Biochemist: The target is a DUF1735 domain-containing protein from Bacteroidota, with this sequence: MAITLWSACKKDYPVDEDGLLITSRTECYVSNFELLGTDYVTVRTKAAVIDTLAQTIRVEVFNGTDLKNLYPQFSLITDAKLDPKIVGKVDFSNLASPKVWTVVSGNRQVRKPYTVYITVQPR

The starting binder is an antibody Fv: VH: QVQLVQSGAEVKKPGASVKVSCKGSGYTFNDYAMHWVRQAPGQRLEWIGEIRHKYDEIYYNQKFKGRVTLTVDISASTAYMELSSLRSEDTAVYYCARKKLARKPENGFDVWGQGTLVTVSS VL: DVVMTQSPLSLPVTPGEPASISCRSSQSLLISNGNNLLNWYLQKPGQSPQLLIYGGSNRFSGVPDRFSGSGSGTDFTLKISRVEAEDVGVYYCMQTLEKPRTFGQGTKVEIK

Co-folded model of the target and the binder:
Amino acid sequence: MAITLWSACKKDYPVDEDGLLITSRTECYVSNFELLGTDYVTVRTKAAVIDTLAQTIRVEVFNGTDLKNLYPQFSLITDAKLDPKIVGKVDFSNLASPKVWTVVSGNRQVRKPYTVYITVQPR
Amino acid sequence: QVQLVQSGAEVKKPGASVKVSCKGSGYTFNDYAMHWVRQAPGQRLEWIGEIRHKYDEIYYNQKFKGRVTLTVDISASTAYMELSSLRSEDTAVYYCARKKLARKPENGFDVWGQGTLVTVSS
Amino acid sequence: DVVMTQSPLSLPVTPGEPASISCRSSQSLLISNGNNLLNWYLQKPGQSPQLLIYGGSNRFSGVPDRFSGSGSGTDFTLKISRVEAEDVGVYYCMQTLEKPRTFGQGTKVEIK
């Protein structure tokens, strides 16, 4: 049964509804967060601050940034995915209501919401 | 005719950054993920990362420790790979390659760019 | 990382003779839909890699039928039934099971 059990575990790598493998990985975090304007140039003044324990992302953007028309990009740990999916531009103009995306682990069993806080550079 | 055309060769000093472009034509750009692969002299091919630009999901090879940034200008059908804090061991040919966004993880990189030589020397 | 090991690393061949290249992975590449997450590429001299085989055994469009892939799990073979002069170059296997994607060392096929 050892070979058969091992074969059964390897056959537990099915394809999910997004065309992604369901693996054995449980890691569930964001390693980087980019924020682009409509010209596909970063609007961040500096690298985003990501706290994987608090599950927060803090981003400072240049003064005068058009907050209604931004392209967020998540760099994810191996085999993870986002829920909900991001399709197109995102409106971050309501700074009092931070947006949340859930990172879903490679095995799809661990779900960790990440809250994105935007601040605007003074002046 | 489907093709990926990359920017020209670059010569850089250690510590600098390089940004390689990859323009796709002849296909629906958003139907494919873009992968980046490099080949140092005498070395095997090495995967750098992928951008699933339709879904704003990016995956990096951890060997690069945050030195790589992948972006896409969808309106120009152009992908970019930026590598910062260059070292002499980053001297390589850098390739872009597309993979269809489909429910077939067995699919390969069916179209490759011509490659961009990046030389890092003092 | 999944380690990919190719043999031989150098393969001199006589035109018209068969050739066989082995690729072994440190983990099984077989998934639940019955496919193996293994590609084969050819890099001809001075060119970019080109896809030959995906899913362990499926020839990519336009690839001559003298190329065939076989194997499952951890052990894979690329065969060329009759080597032609245009088949010269370096052959790589690549796994698509895990990130980072990883390649074998390459097998240089050259005319003897």
């Amino acid at each position: 049964m050892a070979i058969t059990l091992w074969s059964a575990c390897k056959k537990d790598y099915p394809v999910d509804e997004d065309g992604l493998l369901i693996t054995s990985r449980t890691e569930c975090y964001v390693s980087n967060f980019e924020l682009l304007g409509t010209d596909y140039v970063t609007v961040r003044t500096k690298a985003a601050v990501i706290d994987t324990l608090a599950q927060t992302i803090r981003v400072e953007v240049f003064n005068g940034t058009d907050l209604k028309n931004l392209y967020p990009q998540f760099s994810l740990i191996t085999d993870a995915k986002l829920d909900p999916k991001i399709v197109g531009k995102v409106d971050f103009s309501n700074l009092a209501s931070p947006k949340v995306w859930t990172v879903v682990s490679g095995n799809r069993q661990v779900r960790k919401p990440y809250t994105v806080y935007i601040t605007v550079q003074p002046r | 005719q489907v093709q990926l055309v990359q920017s020209g060769a670059e010569v850089k000093k250690p510590g600098a950054s390089v940004k390689v472009s990859c323009k796709g034509s002849g296909y629906t750009f958003n139907d494919y993920a873009m992968h980046w692969v490099r080949q140092a002299p005498g070395q095997r091919l090495e995967w750098i990362g992928e951008i699933r630009h339709k879904y704003d999901e990016i995956y990096y090879n951890q060997k690069f420790k945050g030195r790589v940034t992948l972006t896409v200008d969808i309106s120009a059908s152009t992908a970019y790979m930026e590598l910062s804090s260059l070292r002499s061991e980053d001297t390589a040919v850098y390739y872009c390659a597309r993979k269809k966004l489909a429910r077939k993880p067995e699919n390969g990189f069916d179209v490759w760019g011509q490659g961009t030589l990046v030389t890092v020397s003092s | 990382d999944v380690v990919m090991t190719q043999s031989p690393l150098s393969l001199p061949v006589t035109p018209g003779e068969p050739a066989s290249i082995s690729c072994r992975s440190s983990q099984s590449l077989l998934i639940s839909n019955g496919n193996n997450l293994l590609n084969w590429y050819l890099q001809k001299p001075g060119q970019s890699p080109q896809l030959l085989i995906y899913g362990g055994s499926n020839r990519f469009s336009g690839v001559p039928d003298r190329f065939s892939g076989s194997g499952s799990g951890t052990d894979f073979t690329l065969k060329i039934s009759r080597v032609e002069a245009e088949d010269v170059g370096v052959y790589y296997c690549m796994q698509t099971l895990e990130k980072p994607r990883t390649f074998g060392q390459g097998t240089k096929v050259e005319i003897k």

Where do they meet?

Structural biologist: The structures and binding changes here are all computed predictions, unconfirmed by measurement. HC and LC mark the binder's heavy and light chains, each numbered sequentially, and residues without a chain label are the target's. The site combines strand residues, including Pro72 to Leu76, with loops, notably Asp12 to Leu21. CDR-H2 lies along the strand, backbone to backbone, while CDR-H3 and the light chain meet that loop.

Biochemist: With the start as our baseline, what does HC Glu57→Tyr do?

Structural biologist: This CDR-H2 glutamate hydrogen-bonds to the backbone of target Leu82. With tyrosine, predicted affinity falls sharply. The complex cannot be modelled reliably, but a bulky ring probably cannot replace a carboxylate as the partner for that backbone.

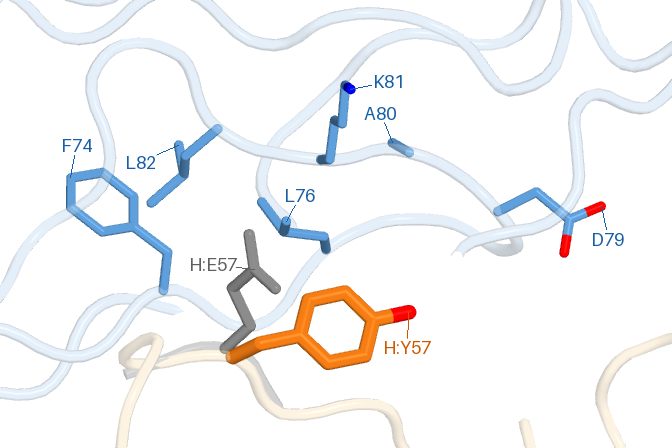
HC Glu57→Tyr laid onto the baseline pose, with the old side chain gray, the new one orange and target residues, including Leu76 and Leu82, blue. These views use one predicted model apiece and draw its polar contacts as dashes; the text counts only contacts that most of the models share.

Biochemist: And next door, HC Ile58→Phe?

Structural biologist: The isoleucine touches target Gln73, and its backbone hydrogen-bonds to those of Phe74 and Leu76. The candidate ranks lower. Its placement is uncertain, though a beta-branched residue may support this strand pairing better.

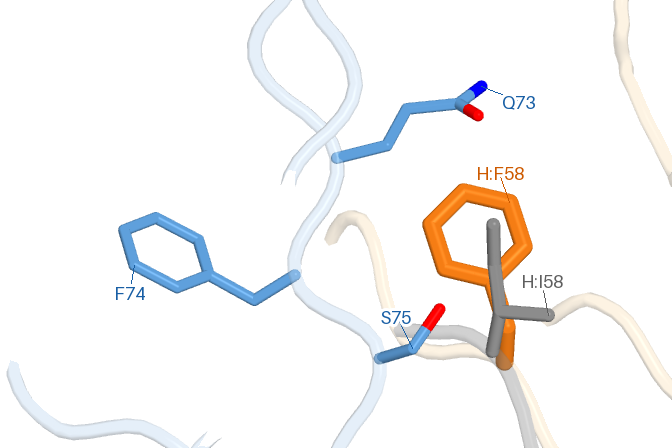
HC Ile58→Phe beside target Gln73, Phe74 and Ser75.

Biochemist: What about LC Leu97→Trp, in CDR-L3?

Structural biologist: The leucine rests against target Tyr13. Tryptophan ranks far lower. There is no dependable structure to inspect, so I can only suggest that the indole is too large for the space.

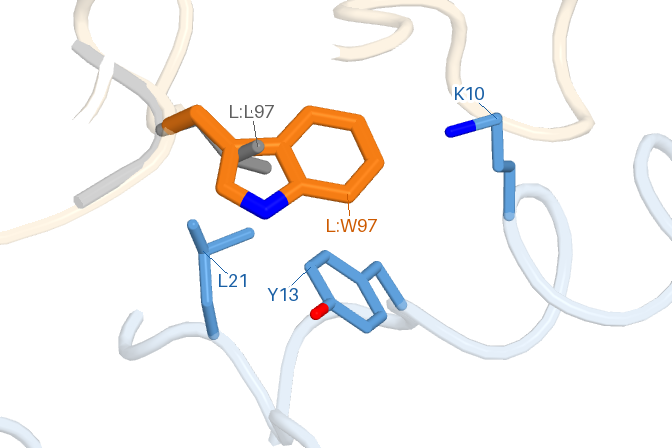
LC Leu97→Trp laid onto the baseline pose, near target Lys10, Tyr13 and Leu21.

Biochemist: How does HC Arg52→Asn fare?

Structural biologist: This CDR-H2 arginine lies against target Leu20. Predicted affinity falls, and the new contacts are uncertain. Asparagine may be too short to reach the leucine, and it gives up a positive charge near an acidic loop.

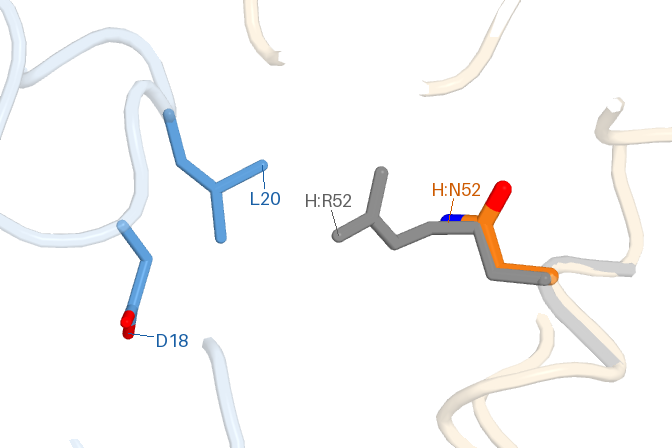
HC Arg52→Asn with target Asp18 and Leu20.

Biochemist: What happens with HC Tyr59→Arg?

Structural biologist: The tyrosine, also in CDR-H2, contacts target Leu76 and hydrogen-bonds to the backbone of Ala80. This candidate ranks far lower and yields no trustworthy binding arrangement. Arginine can donate hydrogen bonds, but its flexible, charged side chain is probably a poor replacement for a ring against leucine.

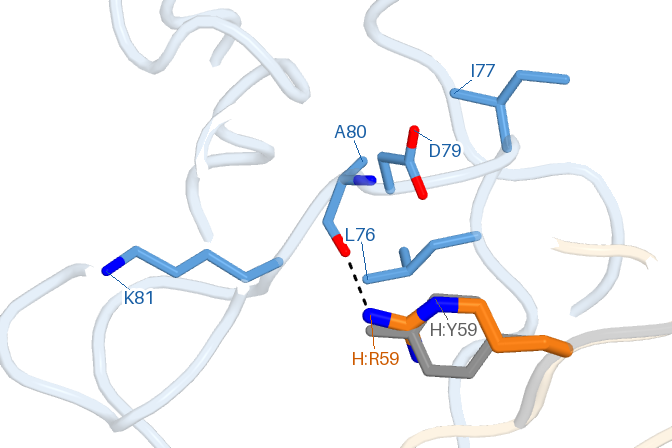
HC Tyr59→Arg near target Leu76, Ala80 and Lys81.

Biochemist: And LC Lys99→Asn?

Structural biologist: That CDR-L3 lysine only grazes target Arg25, Thr78 and Asp79. Predicted affinity falls steeply, with no reliable model of the complex. Such light contacts don't explain so large a drop, although lost attraction to Asp79 could contribute.

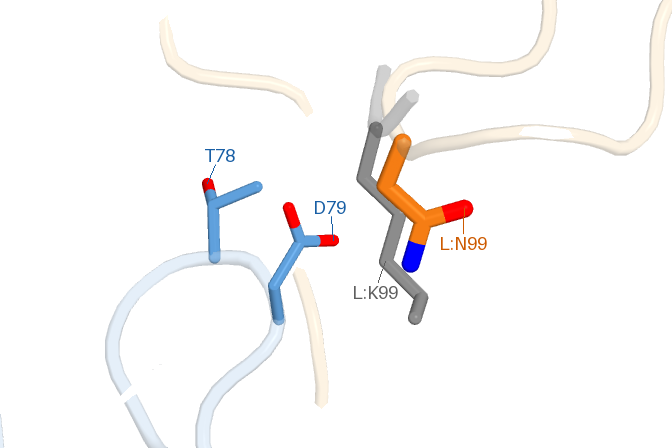
LC Lys99→Asn with target Thr78 and Asp79.

Biochemist: What does HC Asp56→Gly do?

Structural biologist: The aspartate sits in CDR-H2 against target Pro72, Gln73 and Ile86, its backbone bonded to that of Phe74. Predicted affinity rises greatly, and this becomes the baseline. Glycine keeps only the backbone bond. HC Tyr55 gains contact with Val87 and HC Glu57 with Leu76, while HC Arg52 leaves Leu20 and HC Tyr60 leaves target Ser75. Removing a crowded charge, or allowing a backbone turn that glycine makes easily, may let the loop settle.

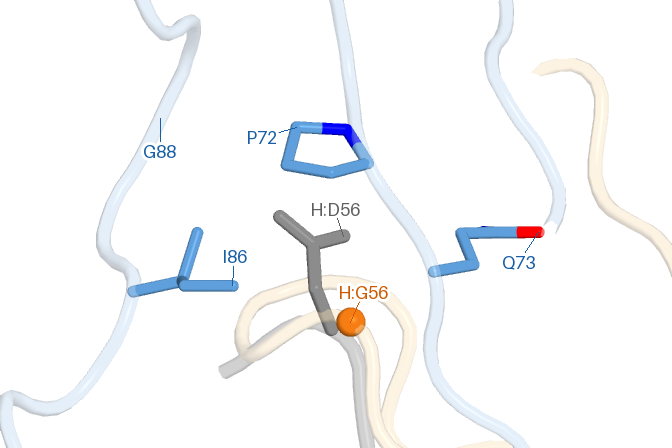
HC Asp56→Gly among target Pro72, Gln73, Ile86 and Gly88.

Biochemist: On that baseline, how about LC Gln27→Ile?

Structural biologist: The glutamine, in CDR-L1, brushes target Lys11 and Tyr13. The candidate ranks about level and is not kept. Isoleucine finds no lasting contact, and although HC Arg52 returns to Leu20, little seems to be gained or lost overall.

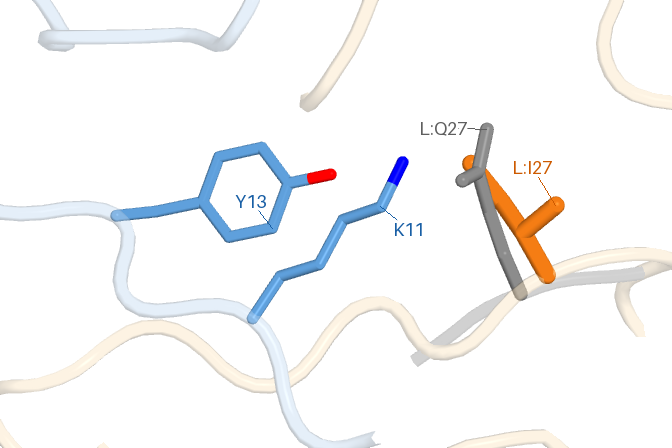
LC Gln27→Ile near target Lys11 and Tyr13.

Biochemist: And LC Thr96→Ile?

Structural biologist: This CDR-L3 threonine has only glancing contact with target Leu21. Predicted affinity is essentially unchanged, so threonine stays. Isoleucine is just as peripheral. Elsewhere, LC Glu98 forms a salt bridge with Arg25, and HC Arg52 and HC Tyr60 regain their contacts, but HC Arg103 loses its hydrogen bond to the Glu17 backbone. These shifts may be minor or may cancel.

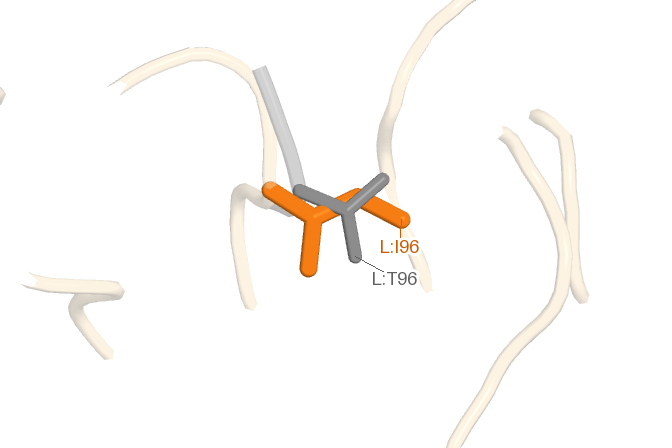
LC Thr96→Ile, with no target residue near enough to draw.

Biochemist: What comes of HC Ile58→Met?

Structural biologist: In this baseline the isoleucine touches target Ser75 and pairs with the backbones of Phe74 and Leu76. Methionine ranks lower. It keeps the pairing and contacts Gln73 and Phe74. HC Arg52 and HC Tyr60 recover their contacts, while HC Tyr55 loses Val87. Like phenylalanine, methionine lacks beta branching, which suggests that steadying the strand matters more here than reach.

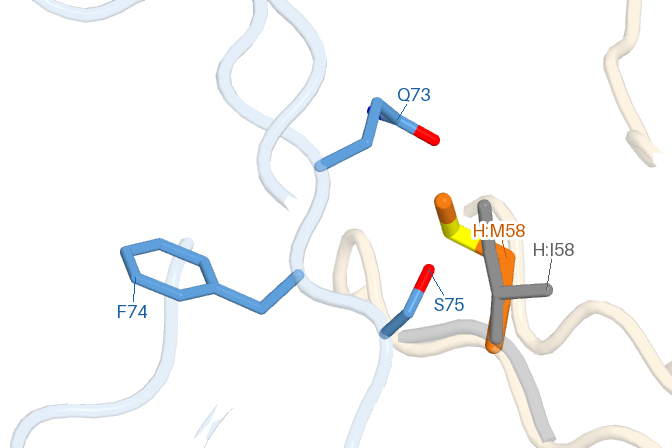
HC Ile58→Met beside target Gln73, Phe74 and Ser75.

Biochemist: And HC Tyr59→Trp?

Structural biologist: The tyrosine still meets target Leu76 and the Ala80 backbone. With tryptophan, predicted affinity rises, and the substitution joins the baseline. The indole keeps both interactions and also reaches Leu20 and Thr78. HC Arg52 gains Leu20 and a hydrogen bond to the Asp18 backbone, while HC Arg103 loses its bond to Glu17. The larger ring probably fills the space between strand and loop while still donating a hydrogen bond.

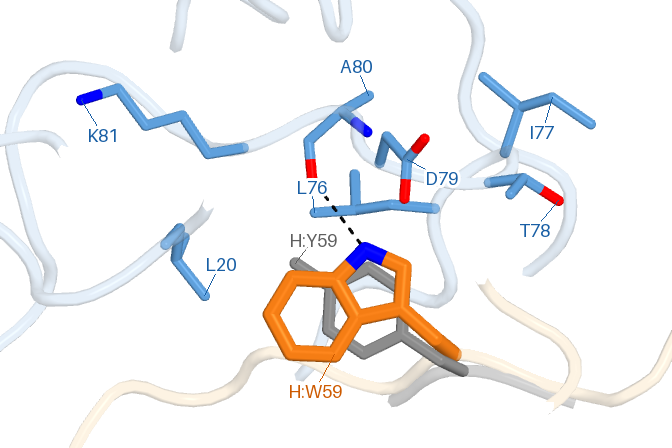
HC Tyr59→Trp among target Leu20, Leu76, Thr78 and Ala80.

Biochemist: How does HC Tyr55→Phe compare?

Structural biologist: This CDR-H2 ring leans on target Lys85 and Val87. The ranking hardly moves, and the baseline keeps tyrosine. Phenylalanine makes the same contacts, so the hydroxyl appears dispensable.

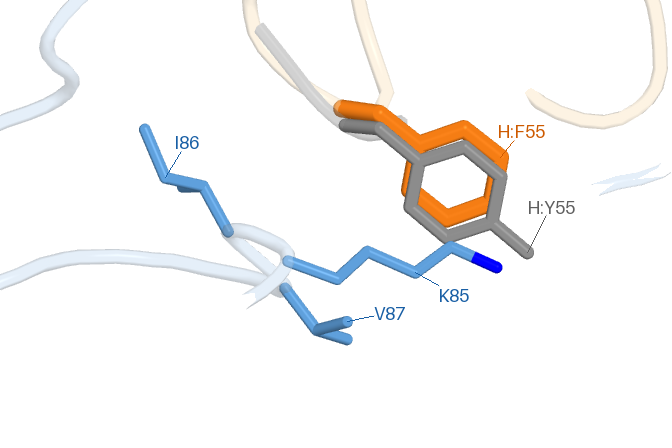
HC Tyr55→Phe with target Lys85, Ile86 and Val87.

Biochemist: What about HC Gly56→Trp?

Structural biologist: Glycine makes just its backbone bond to target Phe74. Predicted affinity falls with tryptophan. The bond survives and the ring touches Tyr40, Tyr71, Gln73 and Ile86, but HC Ser75 in the framework loses contact with Tyr40. As with aspartate, accommodating a side chain here seems to cost more than its contacts repay.

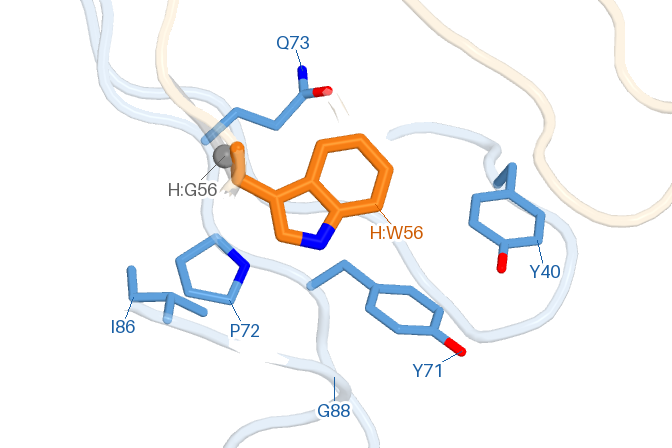
HC Gly56→Trp among target Tyr40, Tyr71, Gln73 and Ile86.

Biochemist: And LC Ile31→Asn, in CDR-L1?

Structural biologist: The isoleucine sits against target Tyr13 and Leu21. Asparagine ranks higher and is carried forward. It gives up Leu21, but stays against Tyr13 and hydrogen-bonds to its backbone. LC Gln27 now bonds to Tyr13 too, and LC Ser32 meets Asp12, backbone to backbone. A small amide likely suits this loop's exposed backbone better than a hydrocarbon does.

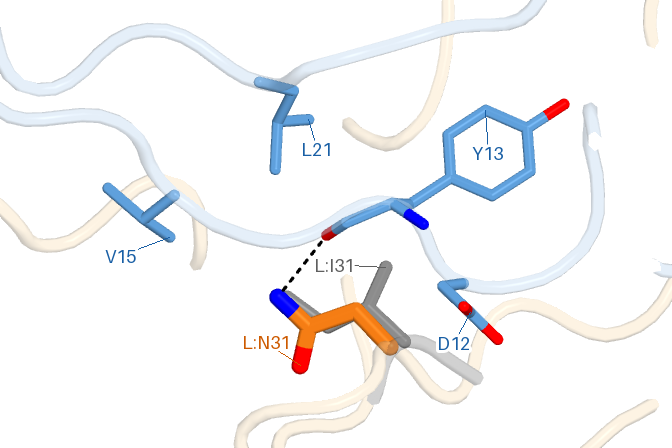
LC Ile31→Asn near target Asp12, Tyr13, Val15 and Leu21.

Biochemist: What does HC Trp59→Tyr do in this setting?

Structural biologist: The tryptophan spans target Leu20, Leu76 and Thr78 and bonds to the Ala80 backbone. Returning to tyrosine ranks lower, so the baseline stands. Tyrosine retains only Leu76 and Ala80. LC Ser32 picks up Pro14, but HC Arg52 loses its bond to Asp18 and LC Lys99 a salt bridge with Asp79. This again suggests that the broader ring fits better.

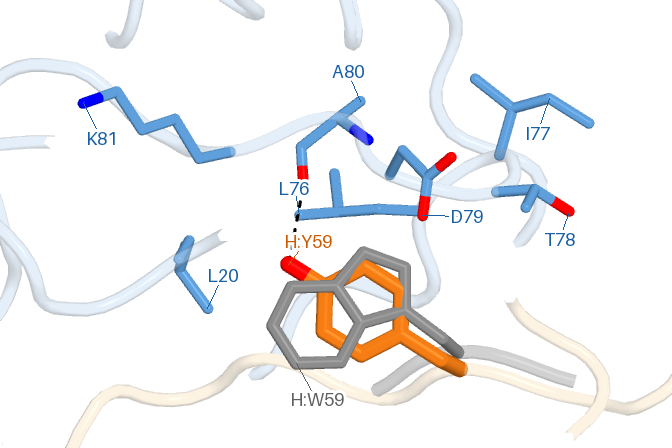
HC Trp59→Tyr among target Leu20, Leu76, Thr78 and Ala80.

Biochemist: Which design ranks highest overall?

Structural biologist: The one combining HC Asp56→Gly, HC Tyr59→Trp and LC Ile31→Asn. It ranks far higher than the start, and its interface is predicted with confidence. Its sequence is: VH: QVQLVQSGAEVKKPGASVKVSCKGSGYTFNDYAMHWVRQAPGQRLEWIGEIRHKYGEIWYNQKFKGRVTLTVDISASTAYMELSSLRSEDTAVYYCARKKLARKPENGFDVWGQGTLVTVSS VL: DVVMTQSPLSLPVTPGEPASISCRSSQSLLNSNGNNLLNWYLQKPGQSPQLLIYGGSNRFSGVPDRFSGSGSGTDFTLKISRVEAEDVGVYYCMQTLEKPRTFGQGTKVEIK

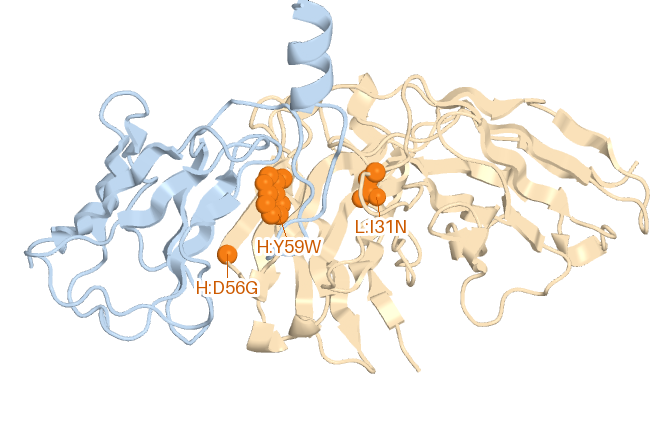
The whole final complex, with the target pale blue, the binder pale orange and the side chains that differ from the start as orange spheres.

Biochemist: So what does this target want from a binder?

Structural biologist: The predictions favor a CDR-H2 that pairs with the backbone of target Phe74 and Leu76, using glycine at HC 56 and beta-branched isoleucine at HC 58. Around that pairing, they favor glutamate at HC 57 for the Leu82 backbone, tryptophan at HC 59 to cover Leu20 and Leu76 while bonding to Ala80, and a long arginine at HC 52. Either tyrosine or phenylalanine serves at HC 55.

On the light chain, they favor asparagine at LC 31 and leucine at LC 97 around target Tyr13, with lysine at LC 99 near Asp79. Isoleucine at the peripheral LC 27 or LC 96 brings no predicted benefit.

They argue against aspartate or tryptophan at HC 56, bulky rings at HC 57, HC 58 or LC 97, methionine at HC 58, arginine at HC 59, and trading HC Arg52 or LC Lys99 for asparagine. Added bulk appears to help only where there is room for it and the backbone can sit comfortably.